The target is an RNA polymerase sigma factor from Actinomycetota, possibly a single domain of it. Sigma factors direct bacterial RNA polymerase to promoters.

Target sequence: MDDALSDVQLLAHVREGDRGALHELFLRHEAWVAARVRRRCADPDVVDEVVQDTFLTVWRSADRYSGSGDVAAWIWGIAIRTLLHRLRPRKSVLHRLTHLRTEHDPSAEEAVLERLEHSDAGRALARLSPELRAVVQATVLDGLTTREAATLLGIPAGTVKSRMSRARTELKEALL

The site is a largely helical surface where the target's Leu116, Leu125, Val140, Met164 and Leu171 offer hydrophobic contact, bordered by Arg115, Asp120 and Arg168.

Starting minibinder, 80 residues: SKISKSNYKLLLKILAFILFGNTEIANEIHRAISKEVFDYIDKEVKEYGLSEKEVIKILLKYIEDYVPKNYSDEEIKELR

This is the structural model for those sequences.
Amino acid sequence: MDDALSDVQLLAHVREGDRGALHELFLRHEAWVAARVRRRCADPDVVDEVVQDTFLTVWRSADRYSGSGDVAAWIWGIAIRTLLHRLRPRKSVLHRLTHLRTEHDPSAEEAVLERLEHSDAGRALARLSPELRAVVQATVLDGLTTREAATLLGIPAGTVKSRMSRARTELKEALL
Amino acid sequence: SKISKSNYKLLLKILAFILFGNTEIANEIHRAISKEVFDYIDKEVKEYGLSEKEVIKILLKYIEDYVPKNYSDEEIKELR
């Protein structure tokens, strides 16, 4: 019998004020959350703050988990939105850091390629323009809404929608 | 090429997006798929040496089976 509680069970205990359940969720998810935030932000102090704030938000908002969706995906949604909130006054800084870091650190596009390395899906994603790949990463893979992706990427929501439509066509042609 | 178990989830999201153009369906299908389905796919890949194209066919069949059980014909039309 597996003695470990599921993420859903742990989150239910968090709703009841169980700090031990929050600690267990932190232990399970902190490292990969930090790694994914680090790929989008060079400053290790900001990464640490985003991770800490993410799990504070999990604590404060456990009652807002709808019961639908993977808990890990929900936690990531909190993490990326936490990062987004910290970066709003610095949209141009994020773009500059992203361009500078493309040569030295994985970008969101490179992170997707890394996980799907040597696959038809990975090649299809790699063949998308950087702009199309970025909206797919933010929405399809990271679970952001059109508006959230627009804020993250510093582009209009209509542009996110049009790029998503084009990306869909190109991915369909490449994979189906 | 070999596809790891973690990549099945990413592939499922991409396939659902291609089919429906809607991230909400992709997320719901991702939430609904059980560990048992991914374990089954992983077992089949290991036992029979399934290619990525064969895994795609299995995942498409899962999506095709899931959607009629969870969406009406009218809802399906609206999602496309």
């Amino acid at each position: 019998m597996d003695d470990a509680l599921s993420d859903v069970q742990l989150l239910a205990h968090v709703r009841e004020g169980d700090r031990g359940a929050l600690h267990e969720l932190f232990l399970r998810h902190e490292a990969w959350v930090a790694a994914r935030v680090r790929r989008r932000c060079a400053d290790p102090d900001v990464v640490d703050e985003v991770v800490q704030d993410t799990f504070l938000t999990v604590w404060r908002s456990a009652d807002r988990y709808s019961g639908s969706g993977d808990v890990a995906a929900w936690i990531w949604g909190i993490a990326i939105r936490t990062l987004l909130h910290r970066l709003r006054p610095r949209k141009s800084v994020l773009h500059r850091l992203t361009h500078l870091r493309t040569e030295h650190d994985p970008s969101a596009e490179e992170a997707v390629l890394e996980r799907l390395e040597h696959s038809d899906a990975g090649r299809a994603l790699a063949r998308l323009s950087p702009e199309l790949r970025a909206v797919v990463q933010a929405t399809v893979l990271d679970g952001l809404t059109t508006r959230e992706a627009a804020t993250l990427l510093g582009i209009p929501a209509g542009t996110v929608k049009s790029r998503m439509s084009r990306a869909r066509t190109e991915l369909k042609e490449a994979l189906l | 090429s070999k596809i790891s178990k973690s990549n099945y989830k990413l592939l499922l999201k991409i396939l659902a997006f291609i089919l429906f153009g809607n991230t909400e369906i992709a997320n719901e299908i991702h939430r609904a798929i059980s560990k048992e389905v991914f374990d089954y796919i992983d077992k089949e890949v290991k036992e029979y040496g399934l290619s990525e194209k064969e895994v795609i066919k299995i995942l498409l069949k899962y999506i095709e089976d899931y959607v009629p059980k969870n969406y009406s014909d009218e809802e399906i039309k609206e999602l496309r």

The binder laid its first helix along this surface, while its Glu52, on helix 4, reached the target's Asp120 and Ala121. All structures and binding effects here came from computation rather than experiment. Each mutant was built on and compared with the template, the best design up to that point. Mutated positions always belong to the binder.

## Mutant 1

Ile3 to Val with Asn27 to Gln was predicted to be tolerated, ranking about level with the template. On helix 2, Asn27 had only grazed the target's Val140 and Gly143; the longer Gln hydrogen-bonded to the Val140 backbone and lay against Gly143. Position 3 made no lasting contact either way. The template was unchanged.

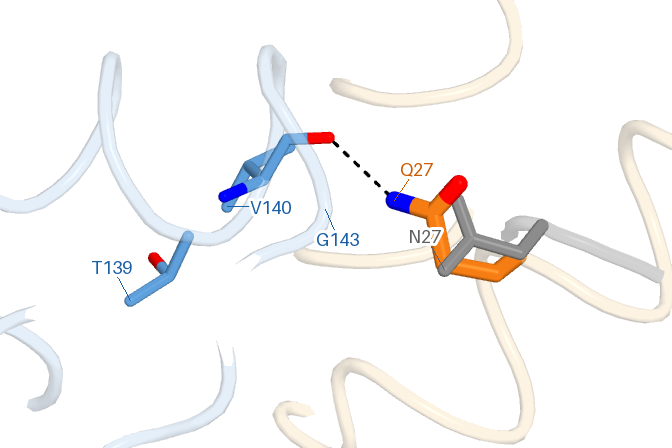
Asn27 to Gln beside Thr139, Val140 and Gly143, with the old side chain gray, the new one orange and the target's residues blue. Dashes in these pictures mark polar contacts in a single prediction; the description keeps to bonds found in a majority of the models.

## Mutant 2

Ile3 to Val, Phe20 to Tyr, Asn27 to Gln and Arg80 to Gln together ranked better, and all four entered the template. Gln27 behaved as before, Tyr20 merely brushed the target's Arg168 as Phe had, and position 80 made no stable contact. Binder Asn7 lost a hydrogen bond. Comparison with mutant 1 pointed to Tyr20, Gln80 or both, though the contacts did not explain the gain.

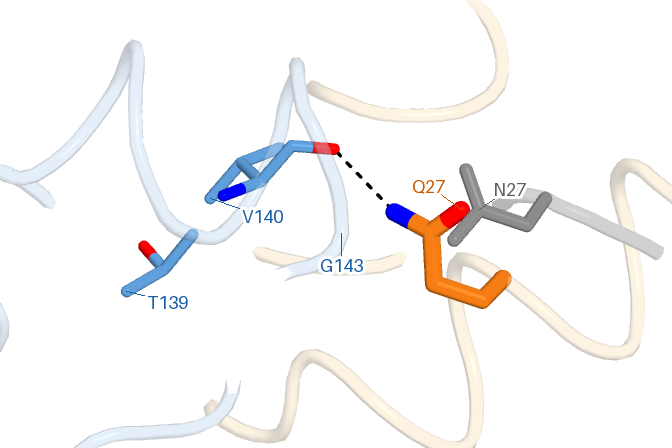
Asn27 to Gln near the target's Thr139, Val140 and Gly143.

## Mutant 3

Thr23 to Leu with Glu52 to Asn ranked worse. Leu23, in the loop after helix 1, kept the same target neighbors, Thr139 and Val140. Glu52 had hydrogen-bonded to the backbone of Asp120 and Ala121, whereas the shorter, neutral Asn bonded only to Asp120. Losing that backbone grip may have outweighed both the relief of like-charge repulsion with Asp120 and some new packing along helix 1.

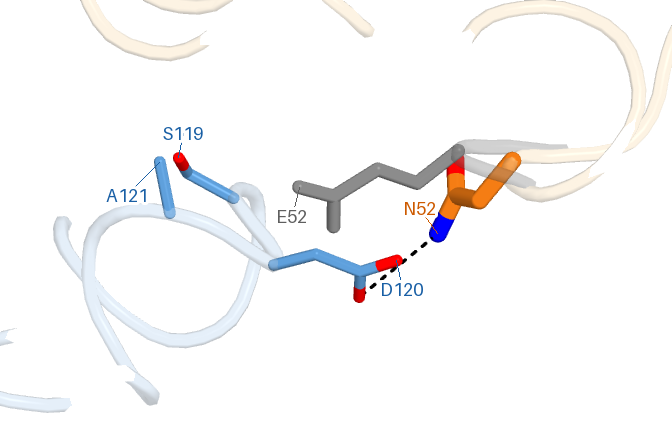
Glu52 to Asn at the target's Ser119, Asp120 and Ala121.

## Mutant 4

Leu15 to Ile and Phe17 to Trp, both on helix 1, were predicted to be tolerated but brought no gain, so neither was kept. Phe17 sat among the target's Val140, Met164, Arg168 and Leu171, and the larger Trp also reached Val136 and Ala167. However, binder Ile14 came off the target's Leu125, and position 15 lost a faint contact with Leu176. The pocket appeared to have room for either ring.

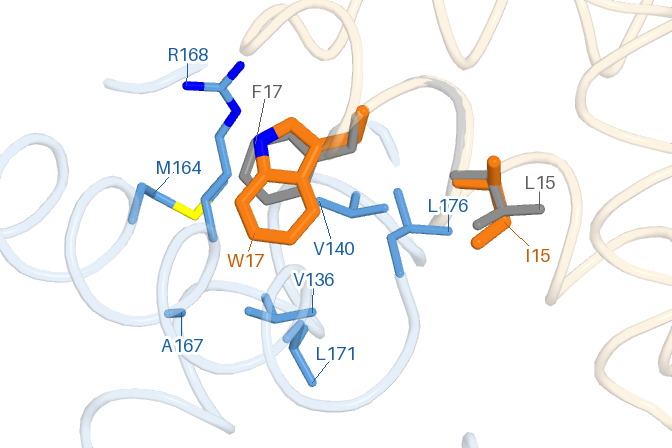
Phe17 to Trp and Leu15 to Ile near the target's Val136, Val140, Met164, Leu171 and Leu176, with the old binder superposed on the new pose.

## Mutant 5

Lys13 to Tyr, Phe17 to Trp, Ile18 to Met and Thr23 to His ranked far worse as a set. Tyr13 hydrogen-bonded to the target's backbone at Val140, where Lys had used Leu141. Trp17 again spread through its pocket, Met18 extended to Leu175 and Leu176, and His23 added Thr145 and a bond to the Leu144 backbone. These broader contacts did not account for the drop. Since Trp17 had been tolerated earlier, the other mutations or their combined bulk were likelier causes.

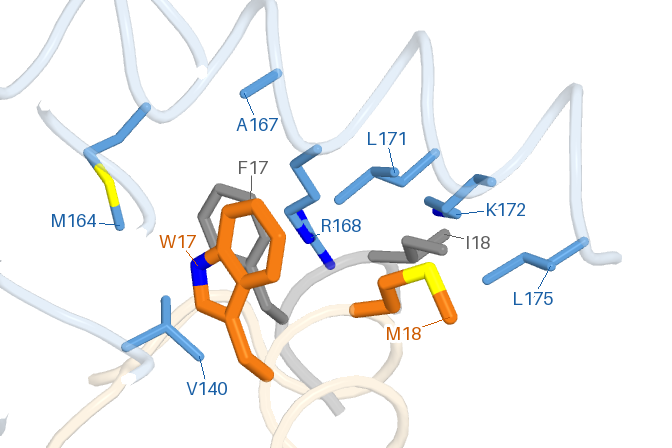
Phe17 to Trp and Ile18 to Met among the target's Val140, Met164, Arg168, Leu171, Lys172 and Leu175.

## Mutant 6

Leu10 to Ile with Ala26 to Tyr was predicted to be advantageous, and the pair joined the template. On helix 1, Ile10 rested on the target's Leu116, whereas Leu had faced Leu141. On helix 2, Ala26 had made no lasting contact, but Tyr reached Val140 and Met164, plausibly covering more of the hydrophobic patch around binder Phe17. Binder Ile18 also gained Leu175, and Asn7 regained its bond to the Arg115 backbone. Neither mutation was tested alone.

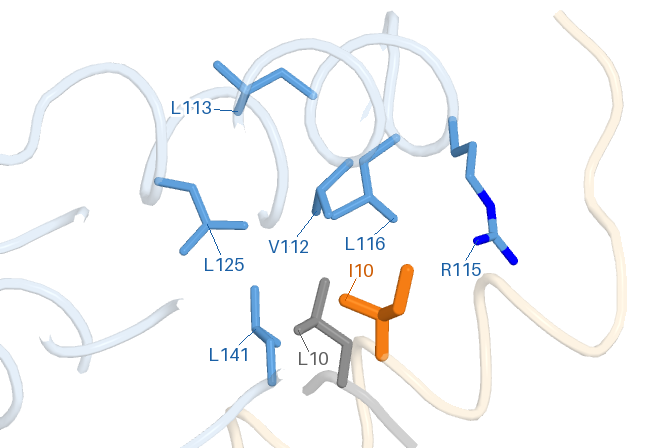
Leu10 to Ile near the target's Val112, Leu116, Leu125 and Leu141.

## Mutant 7

Gly21 to Leu with Ser34 to Ala ranked far worse, and no reliable placement on the target emerged. Both sat in loops: Gly21 had skimmed the target's Arg168, and Ser34 had made no stable contact. Glycine permits backbone angles that other residues disfavor, so Leu may have disrupted the turn after helix 1, but without a dependable structure this remained a guess.

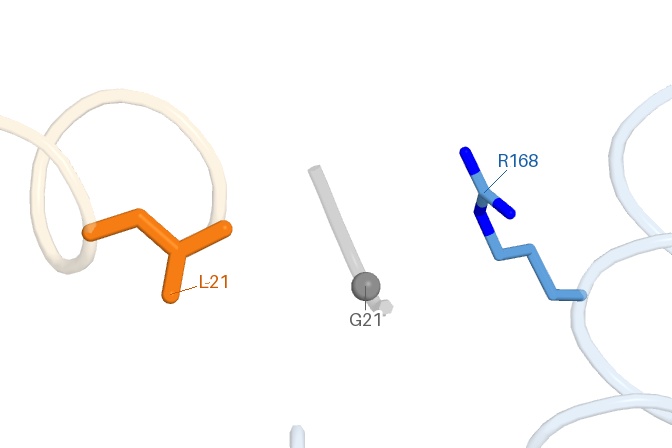
Gly21 to Leu beside the target's Arg168, with the mutant superposed on the template's pose.

## Mutant 8

A pair on helix 2, Glu24 to Leu and Gln27 to Met, ranked worse. Position 24 gave up only marginal contacts with the target's Thr145 and Thr146. In this template Gln27 hydrogen-bonded to the backbone of Thr139 and Leu144, while Met, lacking the amide, just grazed Gly143. Binder Tyr26 picked up backbone bonds but left Met164. Exposed target backbone here probably suited a polar partner.

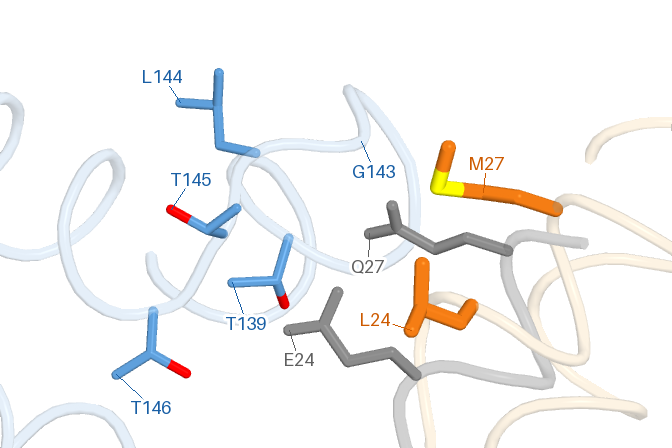
Gln27 to Met and Glu24 to Leu by the target's Thr139, Gly143, Leu144, Thr145 and Thr146.

## Mutant 9

Lys9 to Tyr, Phe17 to Val, Ile18 to Glu and Arg31 to His were together predicted to be severely damaging. The complex could not be modelled with confidence. Lys9 and Arg31 had lain near the target's loop around Gly69 and Asp70. Shrinking Phe17 probably emptied much of its pocket, and Glu18 would have put a charge where Ile had met Leu171 and Leu175, although no single mutation could be blamed.

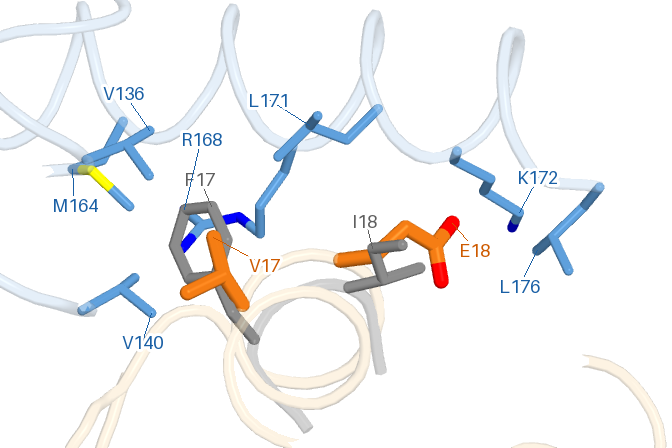
Phe17 to Val and Ile18 to Glu with the target's Val140, Met164, Arg168, Leu171 and Lys172.

## Mutant 10

Glu52 to Asp with Ile56 to Val, both on helix 4, ranked far worse. Asp52 kept the bond to the target's Asp120 backbone and the like-charge repulsion, but lost Ala121. Val56 touched the target as faintly as Ile had. Elsewhere, binder Asn22, Tyr26 and Gln27 each lost packing. The result suggested that side-chain length mattered at position 52, and that the charge alone was insufficient.

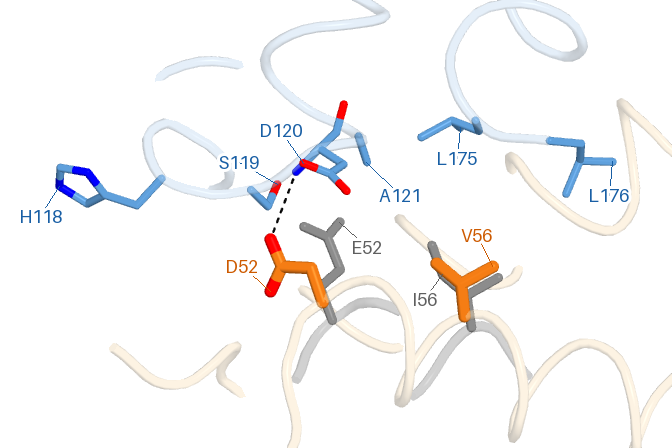
Glu52 to Asp and Ile56 to Val near the target's Ser119, Asp120, Ala121, Leu175 and Leu176.

## Mutant 11

Combining Lys13 to Trp, Glu24 to Gln, Tyr26 to Phe and Glu52 to Arg was predicted to be strongly damaging. Arg52 formed a salt bridge with the target's Asp120, but gave up the backbone bonds and approached the like-charged Arg123. Trp13 lost the bond to the Leu141 backbone, Phe26 lost Met164, and Gln24 made no stable contact. The salt bridge apparently could not offset these losses.

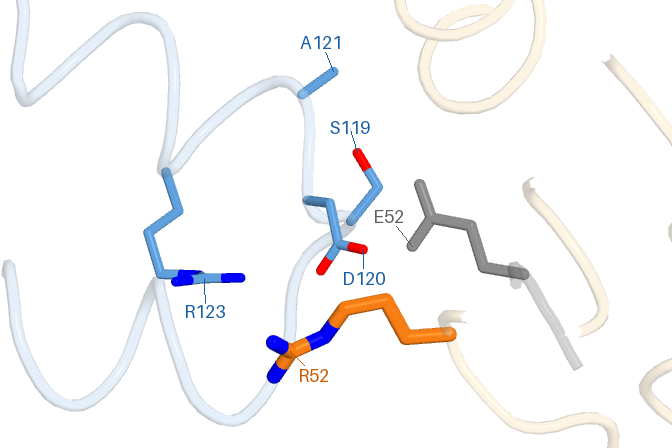
Glu52 to Arg among the target's Ser119, Asp120, Ala121 and Arg123.

## Mutant 12

Ser6 to Glu with Asn7 to Phe, early in helix 1, ranked better and became the template. Both original residues had hydrogen-bonded to the target's Arg115. Glu6 instead leaned on Val112, and Phe7 covered Arg115, Leu116 and Ser119. Binder Val3 also settled against Ala111 and Val112. Burying more of this partly nonpolar helix face was probably worth more than the lost bonds, though the two mutations were not separated.

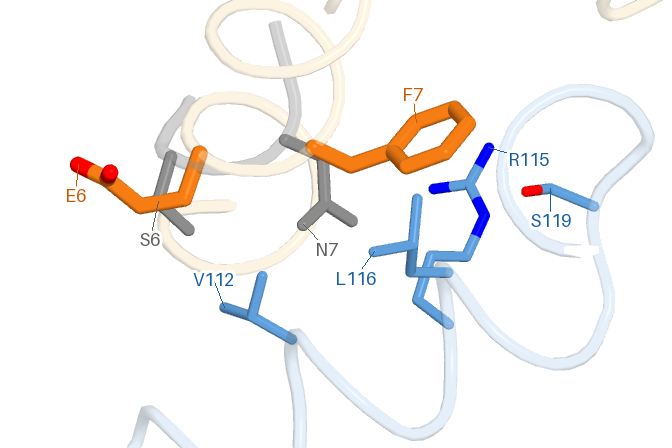
Asn7 to Phe and Ser6 to Glu against the target's Val112, Arg115, Leu116 and Ser119.

## Mutant 13

The set Lys9 to His, Lys13 to Arg, Glu24 to Gln and Glu52 to Lys ranked far worse. Positions 9 and 24 stayed peripheral, and Arg13 moved its backbone bond from the target's Leu141 to Val140. Lys52 exchanged the bonds to Asp120 and Ala121 for one to the His118 backbone, and sat near the positive Arg123. An amine cannot accept hydrogen bonds from backbone NH groups as a carboxylate can, which may have contributed.

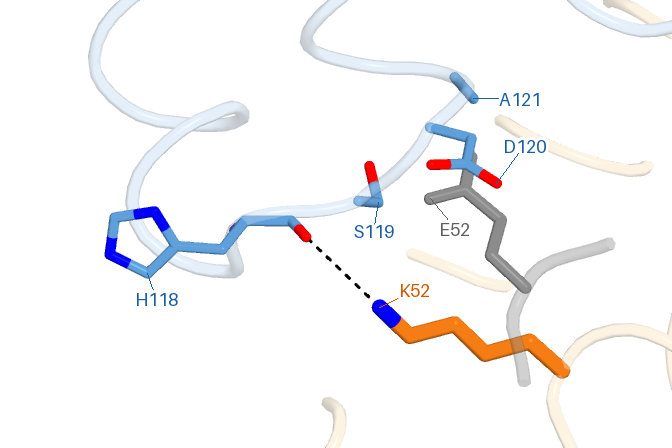
Glu52 to Lys at the target's His118, Ser119, Asp120 and Ala121.

## Mutant 14

Pairing Gly21 to Ser with Glu52 to Lys was predicted to be highly damaging. Ser21 brushed the target's Arg168 just as Gly had, while Lys52 again turned to His118, close to Arg123. Binder Asn22 lost Arg168, and Gln27 lost its bond to Leu144. Lys52, shared with mutant 13, was a likely cause, but Gly21 had also been replaced in the poorly ranked mutant 7.

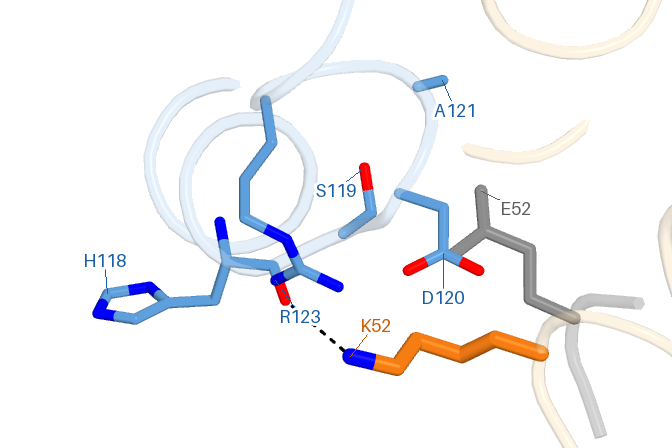
Glu52 to Lys near the target's His118, Asp120, Ala121 and Arg123.

## Mutant 15

Ile14 to Val with Glu52 to Tyr ranked far worse. On helix 1, the smaller Val14 only skimmed the target's Leu125, against which Ile had rested. Tyr52 hydrogen-bonded to Arg115 and left Asp120 and Ala121. Binder Tyr8 and Asp42 also engaged Arg115, but Tyr26 lost Val140 and Gln27 its backbone bond. Looser hydrophobic packing and the missing Glu52 bonds could both have contributed.

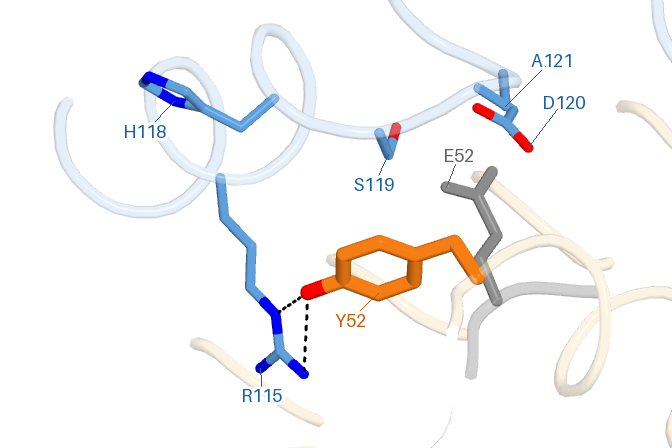
Glu52 to Tyr beside the target's Arg115, Ser119, Asp120 and Ala121.

## The overall best design

Mutant 12 ranked far better than the starting design, with a confidently predicted interface. It carried Val3, Glu6, Phe7, Ile10, Tyr20, Tyr26, Gln27 and Gln80.

Final sequence: SKVSKEFYKILLKILAFILYGNTEIYQEIHRAISKEVFDYIDKEVKEYGLSEKEVIKILLKYIEDYVPKNYSDEEIKELQ

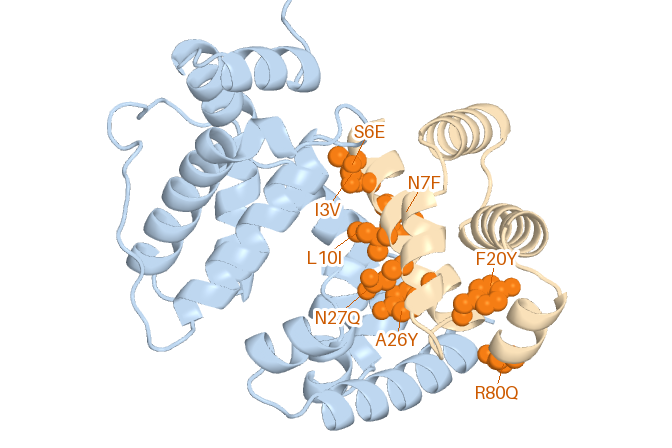
The final complex, with the target pale blue, the binder pale orange and side chains that differ from the start as orange spheres.

## What the target wants from a binder

The predictions favored a hydrophobic face along binder helix 1: Val3, Phe7 and Ile10 against the target's Ala111 to Leu116 stretch, Ile14 on Leu125, an aromatic ring at 17 between Val140, Met164 and Leu171, and Ile18 on Leu171 and Leu175. Tyr26 extended that cover from helix 2.

At the edges, they favored polar side chains that reach target backbone: Lys13 to Leu141, Gln27 to Leu144, and Glu52 to Asp120 and Ala121. Every mutant that replaced Glu52 lost the Ala121 bond and ranked worse, although each carried other mutations too.

The predictions argued against reversing the charge at 52 to pair with Asp120, shrinking or charging the hydrophobic positions 14, 17 and 18, and replacing Gly21 or Lys13. These cautions all came from combined mutations. Added contacts alone did not reliably improve predicted binding.